Engineer: The target is an antitoxin SocA-like Panacea domain-containing protein from unclassified Betaproteobacteria: MPSHFEFEPEKALAVAAYLADRTGETMYTILKMIYVVDRLHLERYGRPVTGDDFIAMEQGACPSKIYDSMKALRGEHKKNWLPESERFLKVDPETFDVDVFDMPSLDVLSESDIECLDAVISALKRKGRWHIRRLAHDSAWKATDRNKPMDLITIAESLNDGAMVAKHLQERFQ

The starting nanobody, numbered sequentially along its chain, is: QVQLQESGGGLVQPGGSLRLSCAASGTSIEFEIMGWYRQAPGKERELVASIVSRDEIQYAESVEGRFTISRDNVKNTLYLQMNSLKPEDTAMYYCRDVDYRSWGQGTQVTVSS

Predicted complex (target, then binder):
């Protein structure tokens, strides 16, 4: 049995497009925001939004499937996990900007998903990239060897009321 | 506010070497996505090399195997070691903090033909 949530490809595409459209950020900032979104939704609602695996990279916690997809959109030979994303997104191979030239359906995003997306966008706009970067270098990141997968229970333990969330997840996935 | 200052450019013969430096202030580059770009006269600016981490470095095809990007986090300085230089490497070279979209003023590299 898997010890974590299943990846949601259609949600991940919608999330990436939503963030890119509203912020105009590079893929690297968007990736950090996705971690913060998934972590916030886990804190508030007991599940992530995208369900990606997170790697403790030097630049912060990174959603691994979405990262490979962004590199594929940039022209690298990586698996693209985002369904038909070339119809909607372009990643500039020299500036790393994520441009949205058509929006995918956002119907897969729940009200709580959008709540968390908007909260993280607001944090970026008010407090800047340094704040987002700092959130992506959290205690779960620090507890994980560089370039290794971050454990979902460890991520939960880093949250407000984290012991309760971690216990719930352990009981759910045993 | 992020400031970037390039140095180390100059005139060099084909086959020669140069090392460019980019001193950063106003931020720590340790966790920044950093890059070197170049612009030859009459051409668009192009990515030469970028560094996300020691294990995640990207090079333009035209420079791969000849150029090496690195950084010294103690000195807060980004480097570009350029070996086996060719006349087509002649350009103004720019340091960039990709996350903050900040540019340096540039340093000229001229490889005589």
């Amino acid at each position: 049995m898997p010890s974590h949530f299943e990846f949601e490809p259609e949600k991940a595409l919608a999330v990436a497009a939503y963030l890119a459209d509203r912020t105009g950020e590079t893929m690297y900032t968007i990736l950090k925001m996705i971690y913060v979104v998934d972590r916030l939704h886990l804190e508030r609602y007991g599940r992530p939004v995208t369900g990606d695996d997170f790697i403790a990279m030097e630049q912060g916690a990174c959603p691994s499937k979405i990262y490979d997809s962004m590199k594929a959109l940039r022209g690298e030979h990586k698996k693209n996990w985002l369904p038909e994303s070339e119809r909607f997104l372009k990643v500039d191979p020299e500036t790393f900007d994520v441009d949205v030239f058509d929006m995918p359906s956002l119907d897969v995003l729940s009200e709580s998903d959008i709540e968390c997306l908007d909260a993280v966008i607001s944090a970026l706009k008010r407090k800047g990239r340094w704040h987002i970067r700092r959130l992506a270098h959290d205690s779960a990141w620090k507890a994980t060897d560089r370039n290794k997968p971050m454990d979902l229970i460890t991520i939960a333990e880093s949250l407000n009321d984290g012991a309760m969330v971690a216990k719930h997840l352990q009981e759910r996935f045993q | 506010q992020v400031q970037l200052q390039e140095s180390g450019g100059g005139l060099v013969q084909p086959g020669g070497s140069l090392r460019l430096s980019c001193a950063a202030s106003g931020t720590s580059i340790e966790f920044e996505i950093m890059g070197w770009y170049r612009q030859a006269p009459g051409k668009e600016r192009e990515l030469v090399a970028s560094i996300v981490s020691r294990d995640e470095i990207q090079y333009a095809e035209s420079v791969e195997g000849r150029f090496t990007i690195s950084r010294d986090n103690v000195k807060n300085t980004l480097y570009l070691q350029m070996n086996s230089l060719k006349p087509e490497d002649t350009a103004m070279y720019y340091c960039r903090d990709v996350d903050y979209r900040s540019w340096g003023q540039g340093t000229q590299v001229t490889v005589s033909s």

Analyst: All structures and binding effects here are computed predictions rather than laboratory measurements.

Engineer: What does the binder replacement Glu30Arg do in CDR1?

Analyst: Predicted affinity rises, and this design becomes the reference. Glu30 has no stable contact, whereas Arg30 lies against target Glu58 and forms a salt bridge with it. Complementing that negative charge is the likely benefit, though other contacts shift too: binder Asp99 trades a salt bridge to target Arg133 for hydrogen bonds to target Thr26 and Thr29.

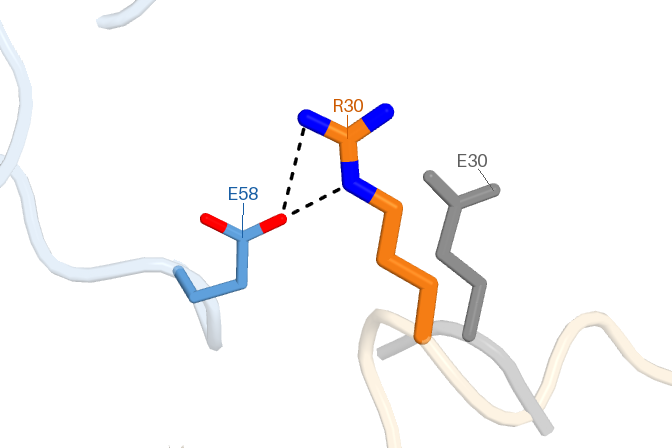
Glu30Arg beside target Glu58, with the old side chain gray, the new one orange and the target blue. Only one of the repeated predictions is pictured each time, with dashes for its possible hydrogen bonds; a bond that most other predictions lack is treated as absent in the text.

Engineer: What about Arg30Tyr at the same position?

Analyst: Predicted affinity falls sharply, so Arg30 stays. Tyrosine still rests against target Glu58 but has no charge to pair with it. Binder Arg54 and Arg71 form salt bridges to that glutamate instead, apparently without making up the loss.

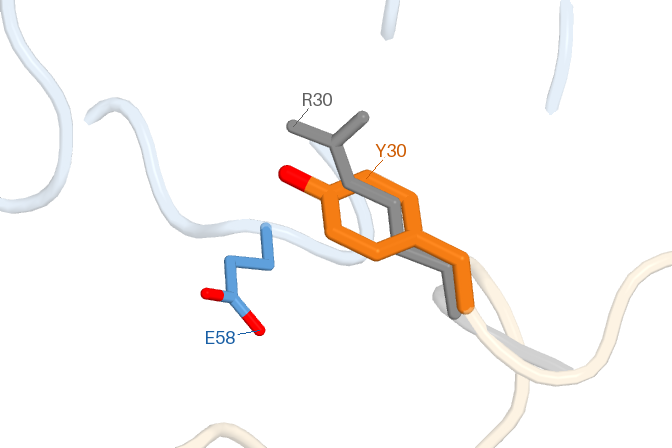
Arg30Tyr beside target Glu58.

Engineer: How does Glu32Arg, also in CDR1, fare?

Analyst: It is far inferior by the score, and the reference keeps Glu32. The glutamate forms a salt bridge with target Arg133, so the replacement would plausibly set two positive charges against each other. The variant cannot be placed reliably on the target, which leaves its contacts unknown.

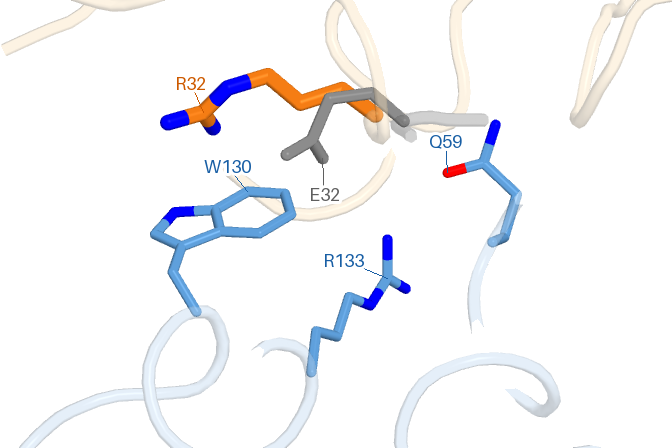
Glu32Arg with target Gln59, Trp130 and Arg133.

Engineer: What comes of Arg54Glu + Asp99Glu, in CDR2 and CDR3?

Analyst: The predicted effect is positive, and both replacements enter the reference. Position 54 has no lasting contact just before or after this round. Glu99 retains the aspartate's salt bridge to target Lys32 and its hydrogen bonds to target Thr29 and Arg129. It gives up target Thr26 but adds a bond to the Thr29 backbone and packing against target Tyr28. The extra methylene may give a better reach, although the paired change prevents crediting either replacement alone.

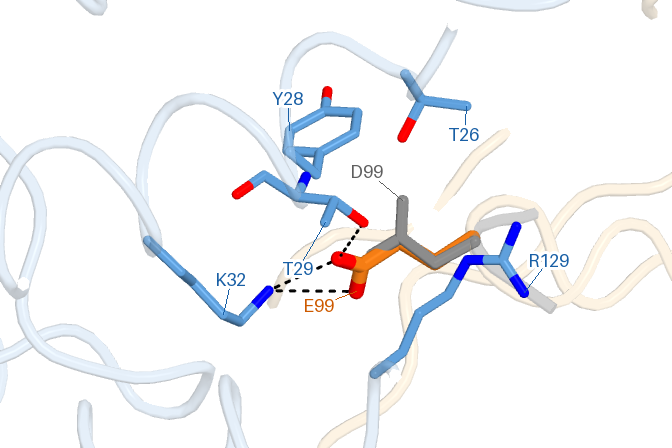
Asp99Glu among target Thr26, Tyr28, Thr29, Lys32 and Arg129.

Engineer: And Val98Ile, next door in CDR3?

Analyst: Predicted affinity is about the same, so Val98 remains. Both side chains sit against target Phe96, and binder Ile33 also reaches that ring in the variant. Valine seems to supply enough nonpolar surface here already.

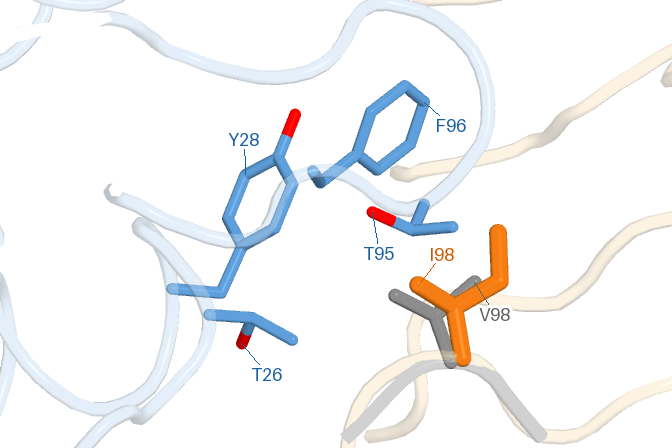
Val98Ile with target Thr26, Tyr28, Thr95 and Phe96.

Engineer: What happens with Ile33Val in CDR1?

Analyst: The predicted effect is neutral, and the reference is unchanged. Isoleucine touches target Tyr28 and Gln59, while the shorter valine reaches only Tyr28. That suggests this position's contact with Gln59 contributes little.

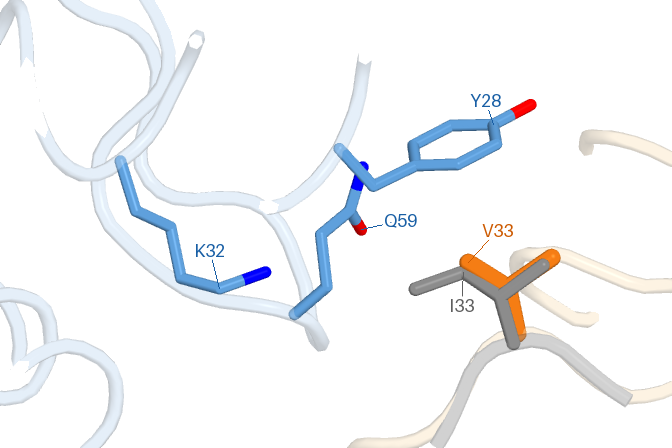
Ile33Val with target Tyr28, Lys32 and Gln59.

Engineer: How does Glu99Arg in CDR3 compare with the reference?

Analyst: Predicted affinity is much lower, and Glu99 is retained. The glutamate pairs with target Lys32 and hydrogen-bonds to both the side chain and backbone of target Thr29. Arginine would probably repel the lysine and be a poor substitute as a hydrogen-bond acceptor, but there is no trustworthy model of the variant complex to confirm this.

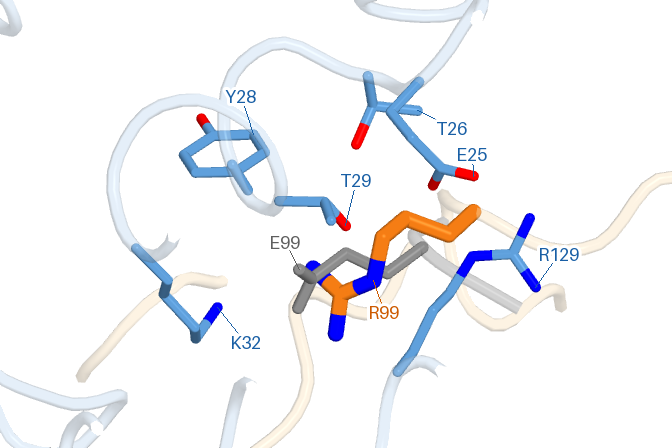
Glu99Arg laid onto the earlier design's pose, with target Glu25, Thr26, Tyr28, Thr29, Lys32 and Arg129.

Engineer: What does Gln58Asn do in the binder's CDR2?

Analyst: It is roughly level by the score and is not carried forward. Binder Gln58 hydrogen-bonds to target Arg74 and Glu76, which the shorter asparagine only grazes. Those bonds may be worth little because water can satisfy the same polar groups.

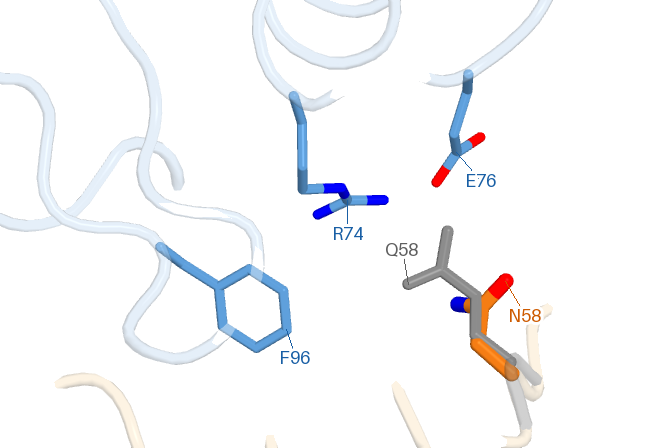
Gln58Asn with target Arg74, Glu76 and Phe96.

Engineer: Back in CDR3, what about Glu99Gln?

Analyst: It is computed to be strongly unfavorable, so Glu99 stays. Glutamine preserves the packing against target Tyr28 and the backbone hydrogen bond to target Arg129, but loses the salt bridge to target Lys32 and both bonds to target Thr29. Because the two side chains are nearly the same size, this points to the negative charge as the important feature.

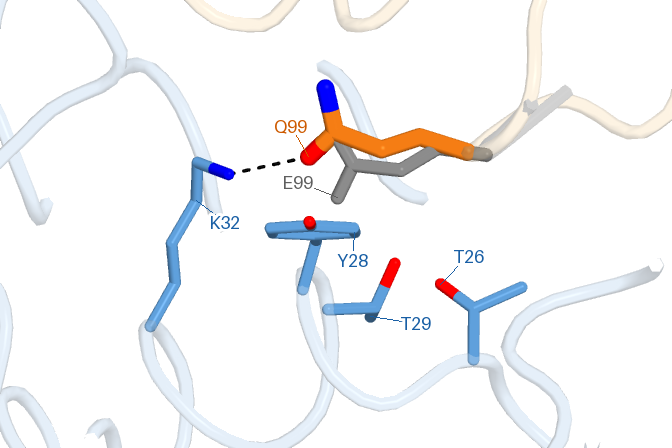
Glu99Gln with target Thr26, Tyr28, Thr29 and Lys32.

Engineer: What is the result of Asp55Glu in CDR2?

Analyst: Predicted affinity hardly moves, and the reference keeps Asp55. Its hydrogen bond to target Asn147, in a loop, fades to a marginal contact with glutamate. The bond therefore looks dispensable.

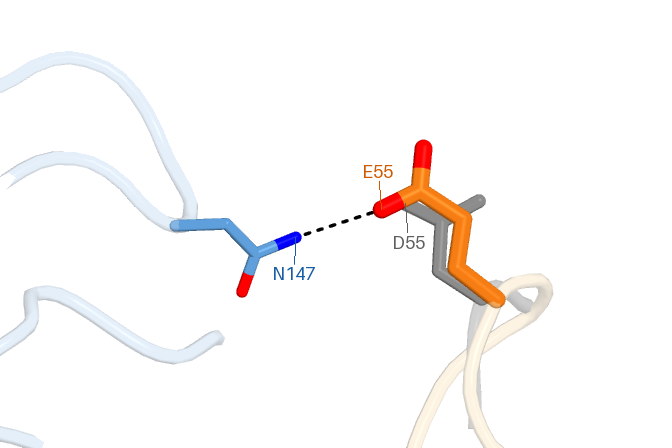
Asp55Glu beside target Asn147.

Engineer: How does the round with Gln58Ile + Arg96Tyr, in CDR2 and CDR3, turn out?

Analyst: Predicted affinity falls, and neither replacement is kept. Binder position 58 exchanges its hydrogen bonds to target Arg74 and Glu76 for nonpolar contact with target Phe96. Binder Arg96 only brushes target Glu94 and Thr95, and the tyrosine finds no steady partner. Since asparagine at 58 gives up the same bonds without a penalty, the contacts do not readily explain the decline, and either replacement could be responsible.

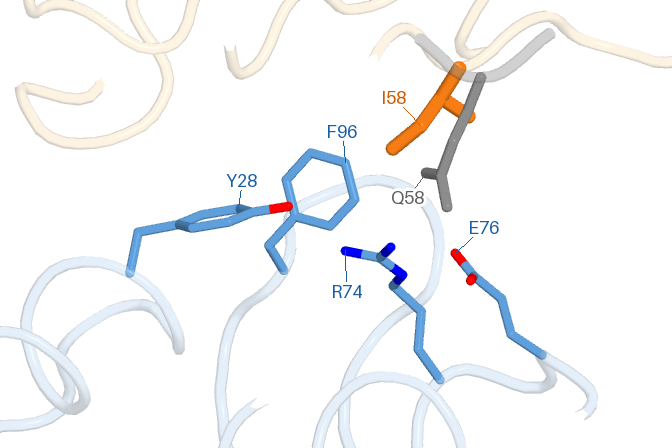
Gln58Ile with target Tyr28, Arg74, Glu76 and Phe96.

Engineer: And Glu32Val + Arg101Thr, in CDR1 and CDR3?

Analyst: The predicted effect is strongly negative, so the reference stands. Val32 touches target Arg133 but cannot form the glutamate's salt bridge. Thr101 loses the arginine's salt bridge to target Asp97 and its hydrogen bond to the backbone of target Gly24. Removing a positive charge near target Arg129 apparently does not compensate, nor do new bridges from binder Asp97 and Glu99 to target Arg133. The two replacements' shares of the loss cannot be separated.

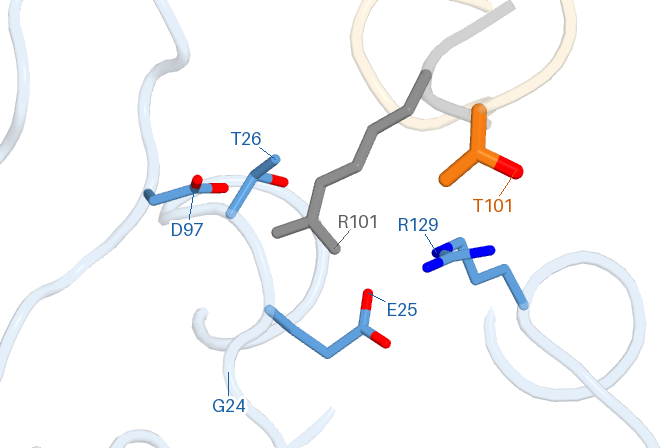
Arg101Thr with target Gly24, Glu25, Thr26, Asp97 and Arg129.

Engineer: What does Ile33Leu do in CDR1?

Analyst: It is superior by the score and becomes the reference. Leucine keeps the contact with target Tyr28 and exchanges target Gln59 for target Phe96. It matches isoleucine in size but branches farther from the backbone, which may let it fit better against the two aromatic rings.

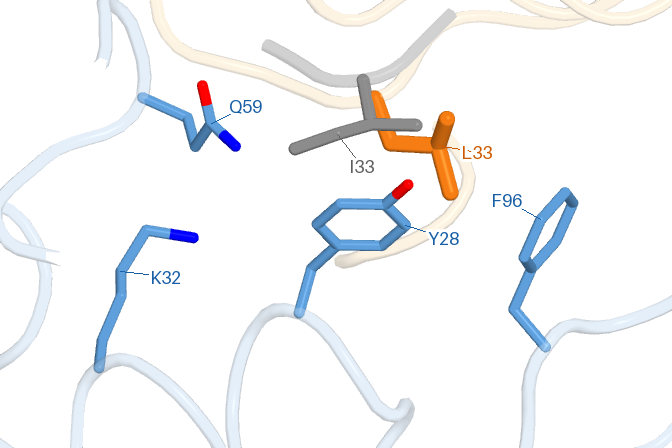
Ile33Leu with target Tyr28, Lys32, Gln59 and Phe96.

Engineer: How about Val52Asp in CDR2?

Analyst: Predicted affinity falls steeply, and Val52 stays. Valine nestles against target Tyr28 and Gln59. Aspartate still touches Tyr28 and adds hydrogen bonds to it and to target Tyr67, but stripping water from a charged group probably costs more than those bonds return. Binder Phe31 also loses its contact with target His137.

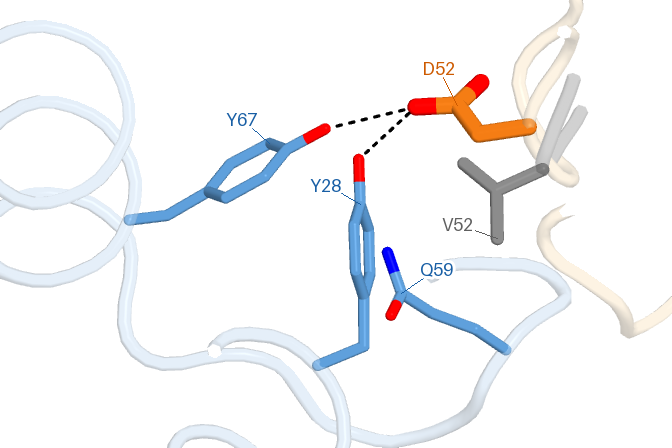
Val52Asp with target Tyr28, Gln59 and Tyr67.

Engineer: What follows from Phe31Tyr + Leu33Lys, both in CDR1?

Analyst: The pair is computed to be highly unfavorable and is dropped. In the reference, Phe31 lies against target Glu58, Arg133 and His137, and Leu33 against target Tyr28 and Phe96. No dependable binding arrangement emerges for the variant. A charge among the aromatic rings could be the problem, as could the added hydroxyl at 31, and this round cannot distinguish them.

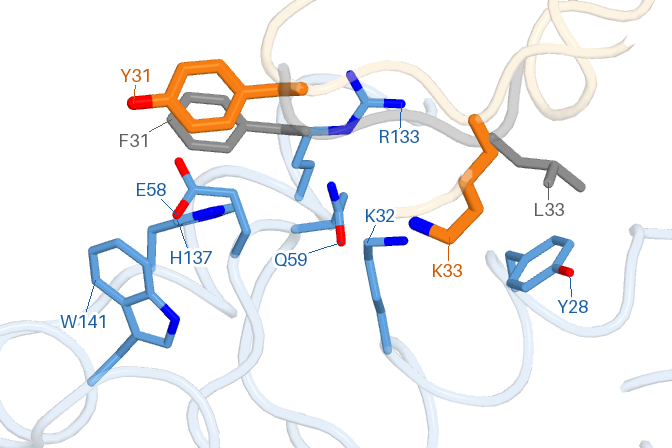
Phe31Tyr + Leu33Lys with target Tyr28, Lys32, Glu58, Gln59, Arg133, His137 and Trp141.

Engineer: What happens with Glu32Asp, between those two positions?

Analyst: Predicted affinity is far lower, so Glu32 remains. Aspartate still forms the salt bridge to target Arg133, but three other binder residues lose something: Thr27 its hydrogen bond to that arginine, Arg30 its packing against target Glu58, and Val98 its contact with target Phe96. Making the bridge with a shorter side chain may pull the surrounding interface out of alignment.

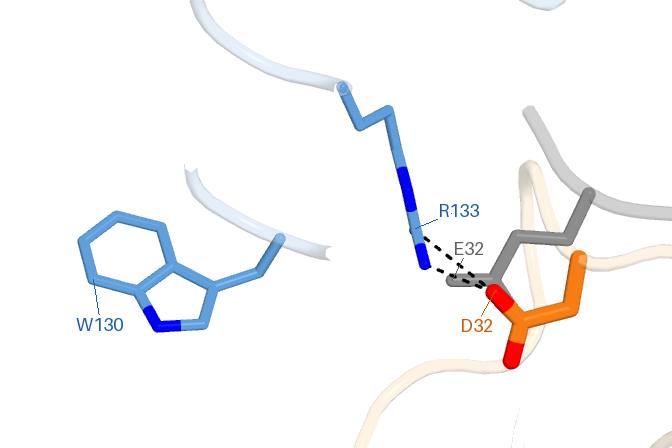
Glu32Asp with target Trp130 and Arg133.

Engineer: How does Val98Phe fare in CDR3?

Analyst: It is markedly inferior by the score, and the reference keeps valine. The ring maintains contact with target Phe96 and adds target Thr95. However, binder Glu99 no longer rests against target Tyr28, and the hydrogen bond of binder Thr27 and the packing of binder Arg30 disappear. With isoleucine tolerated earlier, the likely explanation is that phenylalanine is bulky enough to displace its neighbors.

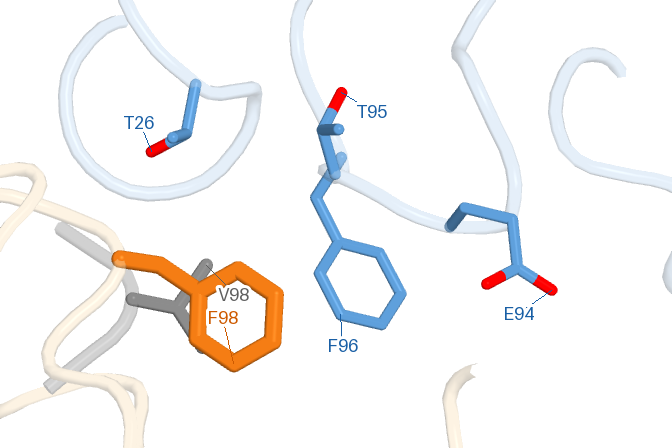
Val98Phe with target Thr26, Glu94, Thr95 and Phe96.

Engineer: What about Tyr100Leu, also in CDR3?

Analyst: The predicted effect is large and negative, so Tyr100 stays. Tyrosine lies against target Arg129 and Trp130 on a helix and hydrogen-bonds to both the backbone and side chain of Trp130. Leucine retains only nonpolar contact with Trp130, and the same binder Thr27 and Arg30 contacts are lost again. The site seems to suit a broad ring that can also hydrogen-bond.

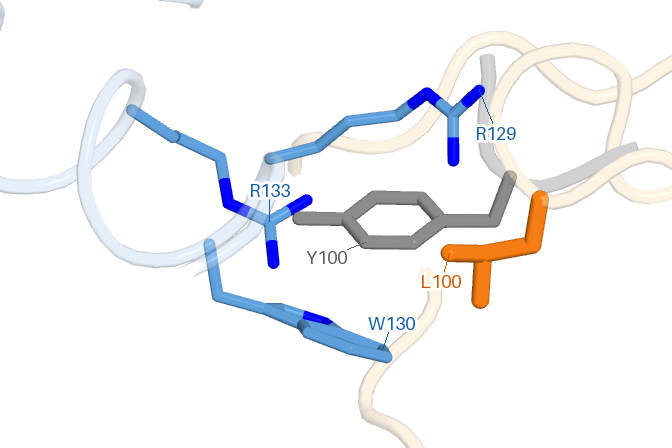
Tyr100Leu with target Arg129, Trp130 and Arg133.

Engineer: Which design is best overall?

Analyst: The one carrying Glu30Arg + Ile33Leu + Arg54Glu + Asp99Glu. Its predicted affinity is much higher than the starting nanobody's, and its interface is modelled with confidence. Its sequence is: QVQLQESGGGLVQPGGSLRLSCAASGTSIRFELMGWYRQAPGKERELVASIVSEDEIQYAESVEGRFTISRDNVKNTLYLQMNSLKPEDTAMYYCRDVEYRSWGQGTQVTVSS

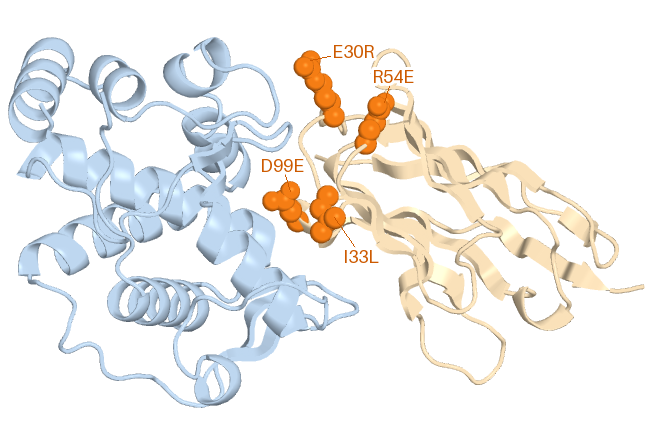
The whole final complex, with the target pale blue, the binder pale orange and the side chains that differ from the start as orange spheres.

Engineer: What does this target want from a binder?

Analyst: The predictions favor well-placed opposite charges: arginine at binder position 30 for target Glu58, glutamate at 32 for target Arg133, and an acid at 99, glutamate in the best design, for target Lys32 and nearby Thr29. Length appears to matter as well as charge at 32.

They also favor modest nonpolar side chains against target Tyr28 and Phe96, namely binder Leu33, Val52, and valine or isoleucine at 98, along with binder Tyr100 against target Arg129 and Trp130. Binder Phe31 and Arg101 are well connected, but each is changed only in a pair, so their individual weight is uncertain. The hydrogen bonds from binder positions 55 and 58 seem less important.

The changes to avoid, by these predictions, are removing the charge at 30 or 99, reversing it at 32 or 99, shortening 32, putting an acid at 52 or a large ring at 98, and exchanging the tyrosine at 100 for leucine.